Q: Which surface of the bacterial enamine deaminase RidA does this minibinder cover?

A: Mainly a strand near the target's N-terminus, which pairs with the binder's fourth strand, plus neighbouring loops and a short helical stretch. All structures and effects here are computed, not measured.

Q: The target sequence is: MIHQPGGRHIIPTIQFSSPQALPPTANYSHLAVVPEGARTIYISGQVPLDVNGVLIGKGDFEAQAVKVFENLEIALKEVGAGFGDLVKIGLYVTDMANLATLRRVRDQFIRVQSPPTSTLVQVAAFFSPDILFEMDAIAAVED

The starting binder, our first template, is: EIRRNPEKGWVISRQVDEKGEVWVVMKLRDQRTGQSLTVSLNPKYYSESVIKQAEELVMGFPADPNETIQDLIKKIEDVLDNN

Folding the sequences together gives this model.
């Protein structure tokens, strides 16, 4: 936390930064600091399934990515949060050829001045071979 | 007393901290991004006029479609630093 003069506290709920000593980013932040008193929300990995467990967008990475972000939004809304409350996202793919598409979909949903921290990795597989993308997240909200 | 505007996303209240000190607390959620700011001012350090100016900046956010939370912070800091 940056030291402030006495008698004032001017605090964004999530304090994002990207030090110049670290590599350039592509619409994510290197660091996020959550001040004392915020509730931390942990969101399980979201997959491109509907409420009946049916895969949406079989063979279609973009459709799967959109469904995953929609499921994330549903989870966020359950606790009174939105994409602006994201601290960290984990992005998991089986094929890095889809990276450009993933970034376009992410940027359609996460439209903020200070984007969340992010990890993006290729994994060997998900619990079904038809799933091409999974995403988890951490959010923070003030009471 | 709590003052709020759900459409613009702000809440202004007086709160007493654990040490018994009074703070004017202005909470703002930027409805365009969902990101939030809290501004807390202690009336022992800032006059009623200065605090009212800060409140008006928060209540008028965004002053134009391009104003960001960082722009608002700078405006509030200017008001506080010049008084």
């Amino acid at each position: 936390m940056i030291h402030q003069p006495g008698g004032r506290h001017i605090i964004p709920t999530i304090q994002f930064s990207s030090p110049q000593a670290l590599p350039p980013t592509a619409n994510y932040s290197h660091l996020a600091v959550v001040p004392e008193g915020a509730r931390t929300i942990y969101i399980s990995g979201q997959v491109p399934l509907d409420v009946n467990g049916v895969l949406i967008g079989k063979g279609d990475f973009e459709a799967q990515a959109v469904k995953v972000f929609e499921n994330l939004e549903i989870a966020l809304k359950e606790v009174g949060a939105g994409f602006g409350d994201l601290v960290k996202i984990g992005l998991y793919v089986t094929d890095m050829a889809n990276l450009a598409t993933l970034r376009r979909v992410r940027d359609q949903f996460i439209r903020v001045q200070s984007p969340p921290t992010s990890t993006l990795v290729q994994v060997a597989a998900f619990f079904s071979p038809d799933i091409l993308f999974e995403m988890d997240a951490i959010a923070a909200v003030e009471d | 007393e709590i003052r709020r505007n759900p459409e613009k996303g702000w809440v202004i209240s007086r709160q007493v901290d654990e040490k018994g000190e009074v703070w004017v607390v202005m909470k703002l959620r930027d409805q365009r991004t969902g990101q939030s700011l809290t501004v807390s001012l202690n009336p022992k350090y800032y006059s009623e006029s200065v605090i009212k100016q800060a409140e008006e900046l928060v209540m008028g956010f965004p002053a134009d479609p391009n104003e960001t939370i960082q722009d608002l912070i700078k405006k509030i800091e200017d008001v506080l630093d010049n008084n």

Binder T38, in the pairing strand, makes a backbone hydrogen bond with target I11 and also bonds to target E142. Would you expect T38M to destabilise the complex?

A: Yes, the complex is likely destabilised. No reliable pose emerges, but methionine lacks threonine's hydroxyl, which may cost the bond to target E142.

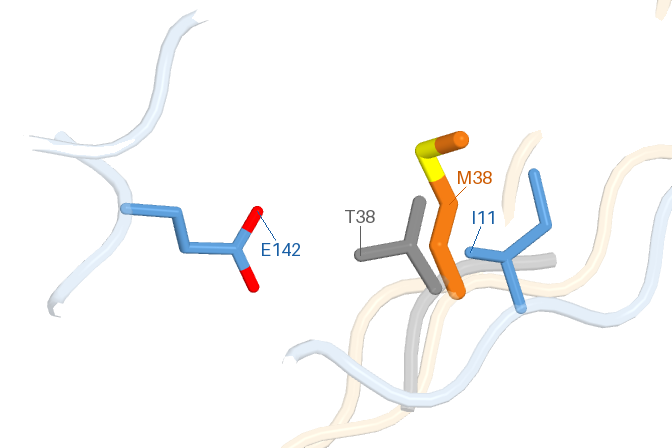
T38M beside target I11 and E142, with the old side chain gray, the new one orange and target residues blue. These views use one predicted model apiece and draw its polar contacts as dashes; the description keeps to bonds found in a majority of the models.

Q: I76, in the binder's second helix, grazes target I10. Is the I76F mutant going to bind worse?

A: No, about equally in the prediction, so the template stays. Phenylalanine gets no better hold on target I10, and hydrogen bonds from binder T38 and Y46 to target E142 and R8 disappear.

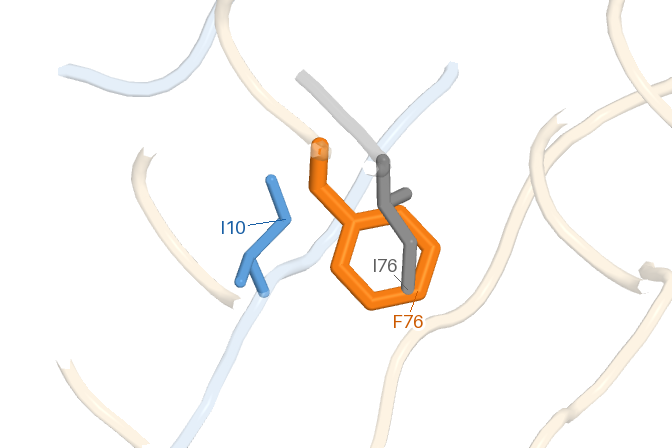
I76F beside target I10.

Q: Binder S36 and N42 pair with the backbone of target T13 and G7, while binder L37 rests on target I10, I11 and P12. Is S36N with L37F and N42R enhancing, neutral or detrimental for affinity?

A: Detrimental, by prediction. The binding geometry is uncertain; larger side chains might disturb the strand pairing.

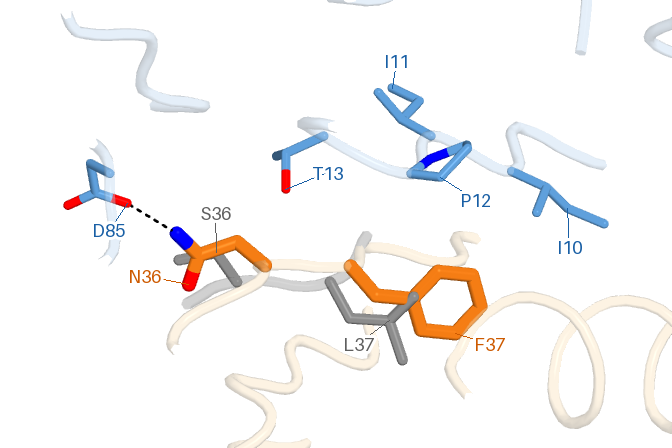
L37F and S36N near target I10, I11, P12 and T13.

Q: Binder loop residue T68 touches target Q113, and helix residue L80 meets target R8. Would I regret ordering T68L and L80E together with S36N?

A: Probably; predicted binding gets worse, with no dependable pose. Both S36N mutants fall behind, but neither isolates that substitution.

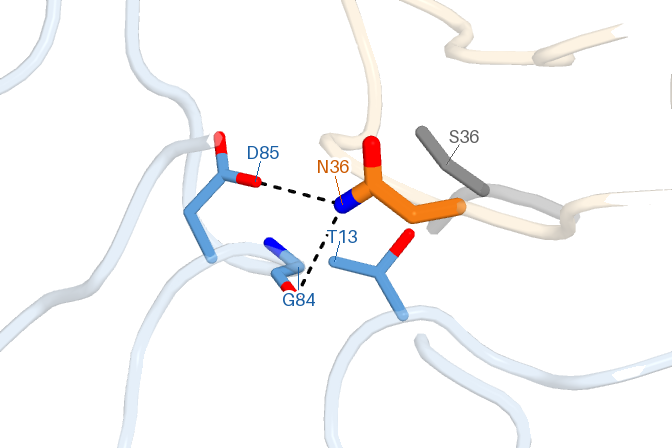
S36N near target T13, G84 and D85.

Q: I need a binder at least as good as the template. Does V39S with L80Q, changing residues that lie against target I10 and R8, clear that bar?

A: No, it is predicted to fall short. Its placement is unclear, but polar replacements plausibly cover the target's isoleucine and arginine stem less well.

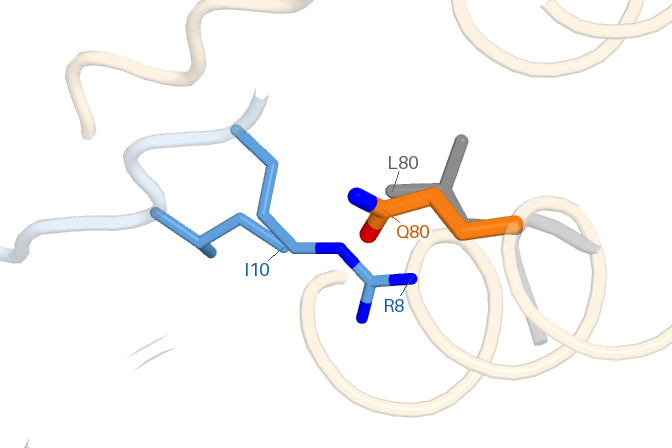
L80Q overlaid on the template pose, near target R8 and I10.

Q: Binder Q35 touches target G84 and V112 and bonds to the target's S114 backbone; binder L41 meets target R8. Would Q35N and L41F, plus T38Q opposite target E142, destabilise the complex?

A: Yes, that is likely. Without a trustworthy pose, asparagine's shorter reach is only one possible cause.

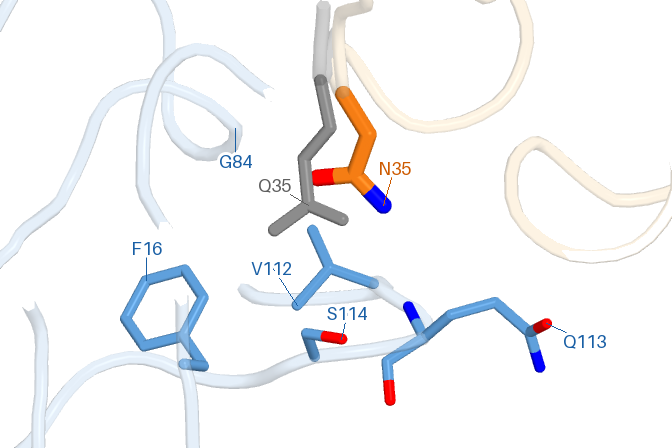
Q35N overlaid on the template pose, near target G84, V112 and S114.

Q: Binder G34, in the fourth strand, skims target G84 and D85, and binder I73, in the second helix, contacts target I10. Will G34Q with I73M bind worse?

A: No, far better by prediction, and this becomes the template. Q34 lies against target G82 and bonds to the target's F83 backbone, while M73 reaches target P12 as well as I10. Binder Y46 also gains a bond to the target's G6 backbone. Longer side chains probably fill unused space, though the credit cannot be divided.

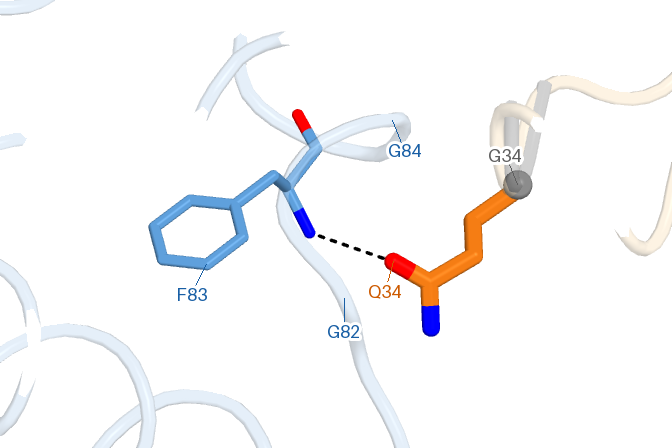
G34Q beside target G82, F83 and G84.

Q: Binder loop residue T33 shares a backbone bond with target G84 and touches target V112. How would you classify T33N combined with L41Y, beside target R8?

A: Strongly detrimental to predicted affinity. No clear pose shows why, though a reshaped loop or a bulky ring could contribute.

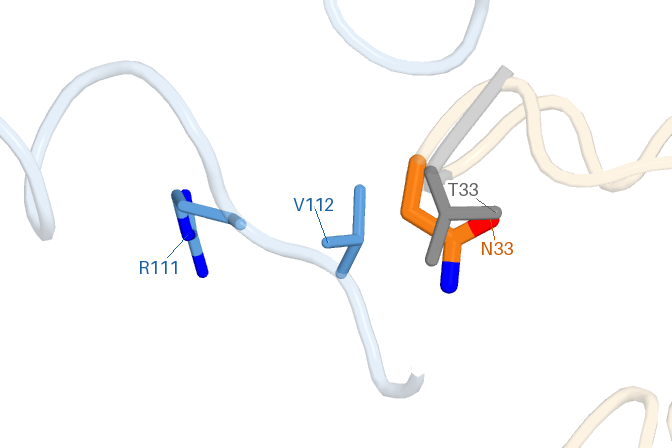
T33N overlaid on the template pose, near target R111 and V112.

Q: In the binder's second helix, I76 brushes target I10, E77 brushes target R8 and I10, and D81 forms a salt bridge with target R8. Would I regret combining I76V, E77R and D81N?

A: Probably; expected binding is much worse. The geometry is unresolved, but removing two negative charges and adding a positive one near target R8 is plausibly unfavorable.

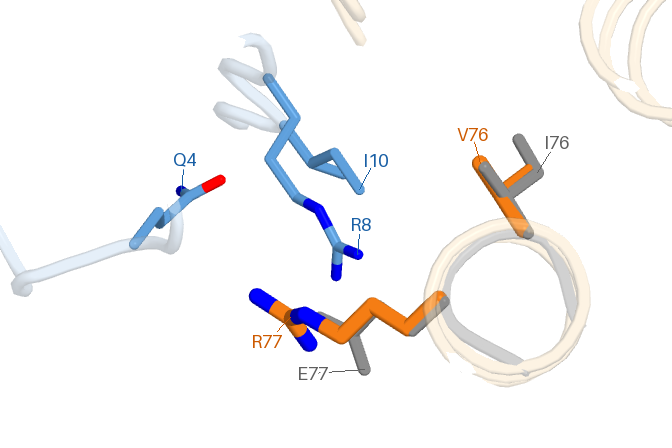
E77R and I76V overlaid on the template pose, near target Q4, R8 and I10.

Q: Binder Q35 still bonds to target S114, while P62 and A63, in the binder's first helix, make no lasting target contact. Does Q35E with P62N and A63S at least match the template?

A: Yes, it is predicted to surpass it, and all three substitutions carry forward. E35 keeps the old contacts and adds a bond to the target's Q113 backbone. A carboxylate suits backbone NH groups, which may explain the gain. N62 and S63 stay off the interface, but could act indirectly.

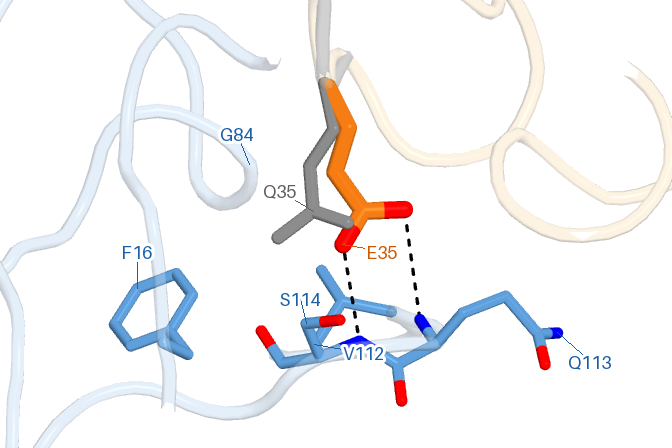
Q35E beside target G84, V112, Q113 and S114.

Q: Binder Q34, T38 and N42 hydrogen-bond to target F83, E142 and G7 respectively. Would you expect Q34L, T38W and N42Q together to destabilise the complex?

A: Yes, likely severely. No convincing pose results; leucine and tryptophan probably cannot reproduce the original side-chain bonds.

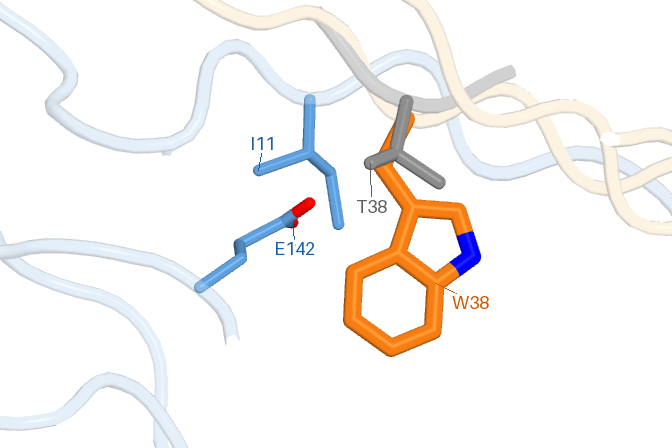
T38W near target I11 and E142.

Q: Binder E35 holds the backbone of target Q113 and S114, and binder M73 covers target I10 and P12. Is E35G with M73T going to bind worse?

A: Yes, far worse in the prediction. The arrangement is uncertain, but both substitutions shorten side chains and presumably give up contact.

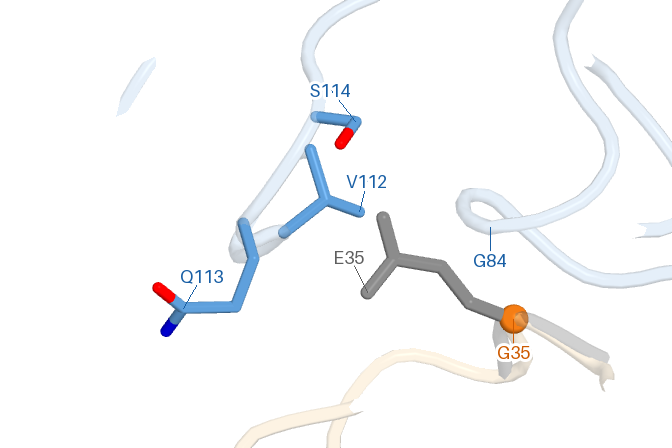
E35G overlaid on the template pose, near target G84, V112, Q113 and S114.

Q: W23, in the binder's third strand, covers target G7, R8 and H9, and binder loop residue R32 grazes target R111. How would you classify W23H and R32D with L41F, next to target R8?

A: Strongly detrimental, as modelled. H23 only skims target G7, while D32 and F41 keep their predecessors' contacts. Binder I76 gains packing against target I10, but binder N42 and Y45 lose target G7, including a backbone bond. That end of the pairing seems to loosen, perhaps for want of the large indole.

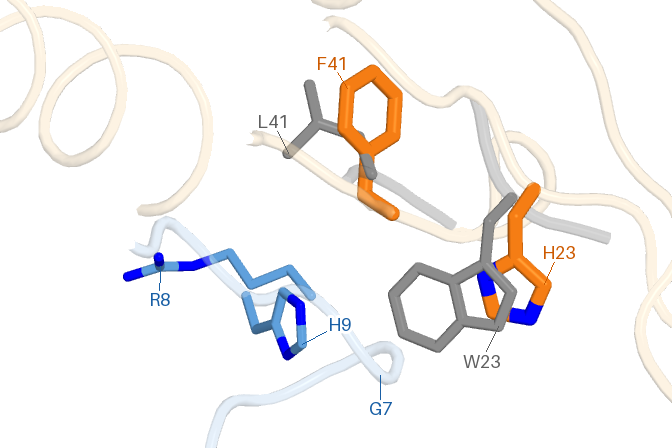
W23H and L41F beside target G7, R8 and H9.

Q: Binder loop residue Y46 lies against target G7 and R8, bonding to R8 and the target's G6 backbone. Would I regret ordering Y46R with E35K, at the contact with target Q113 and S114?

A: Probably; computed binding drops sharply, leaving no credible pose. Arginine may repel target R8, and lysine cannot accept hydrogen bonds as glutamate does.

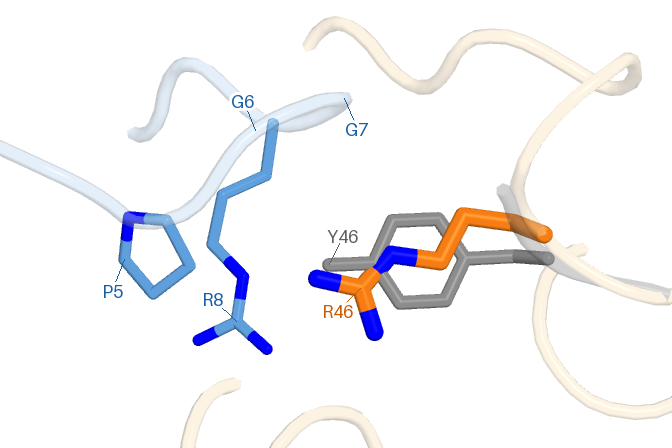
Y46R overlaid on the template pose, near target G6, G7 and R8.

Q: Binder E77 makes only glancing contact with target R8 and I10. Does E77P alone clear the template's bar?

A: Yes, it is predicted to surpass it and becomes the template. P77 and binder I76 both settle against target I10, and binder E35 gains packing against target Q113. Proline often disrupts helices, but here its compact nonpolar ring seems to suit the target's isoleucine.

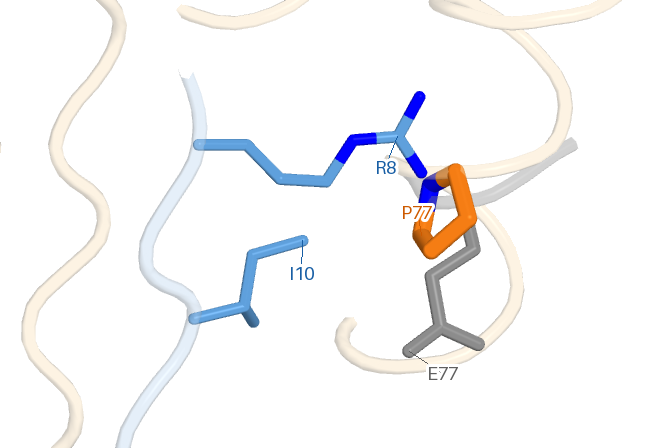
E77P beside target R8 and I10.

Q: Q70, in the binder's second helix, just reaches target S114, and binder L41 still meets target R8. Would L41F with Q70F destabilise the complex?

A: Yes, likely by a lot. F70 touches target Q113 and F41 retains target R8, but binder W23, T38 and N42 lose contacts with target R8, E142 and G7 respectively. A ring at 41 may crowd the interface: every mutant with one fares worse, although each carries other substitutions.

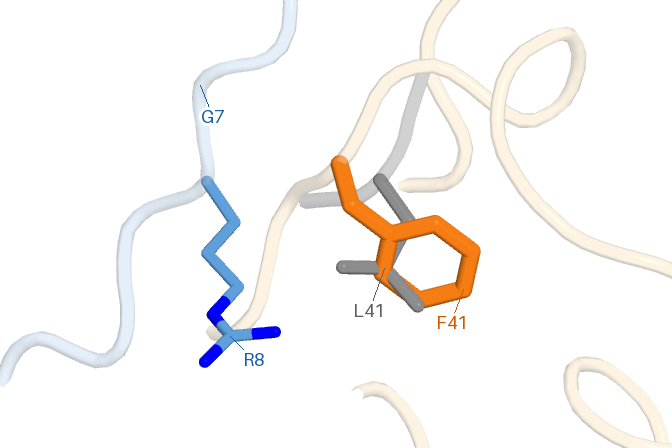
L41F beside target G7 and R8.

Q: Which design is best overall?

A: The one carrying G34Q, Q35E, P62N, A63S, I73M and E77P, predicted to bind far better than the start, with a confidently modelled interface: EIRRNPEKGWVISRQVDEKGEVWVVMKLRDQRTQESLTVSLNPKYYSESVIKQAEELVMGFNSDPNETIQDLMKKIPDVLDNN

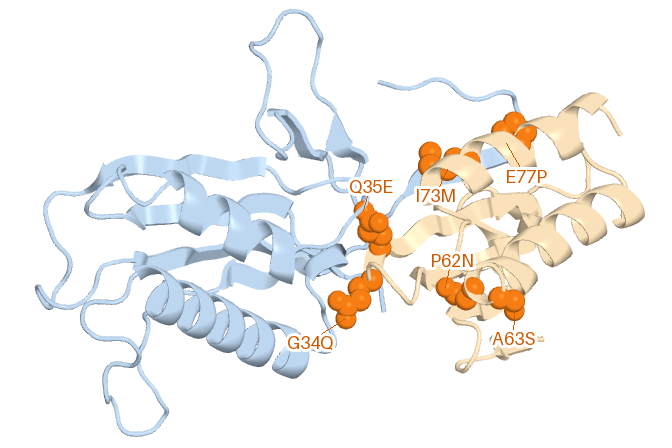
The final complex, target pale blue and binder pale orange, with side chains that differ from the start as orange spheres.

Q: What does this target want from a binder?

A: The predictions favor backbone pairing from binder S36, T38, S40 and N42 to target T13, I11, H9 and G7, with a small hydroxyl side chain at 38 facing target E142. They favor nonpolar side chains at binder 37, 39, 73, 76 and 77 around target I10. Target R8 is enclosed by binder W23, L41, Y46 and L80, with its charge met by binder D81. At the other end, binder R29 pairs with target D85, while binder Q34 and E35 offer long polar side chains to the target's backbone.

Although the evidence comes mostly from combined substitutions, the predictions argue against bulk at binder 38 or 41, a smaller ring at 23, a short or positive side chain at 35, and new positive charge near target R8.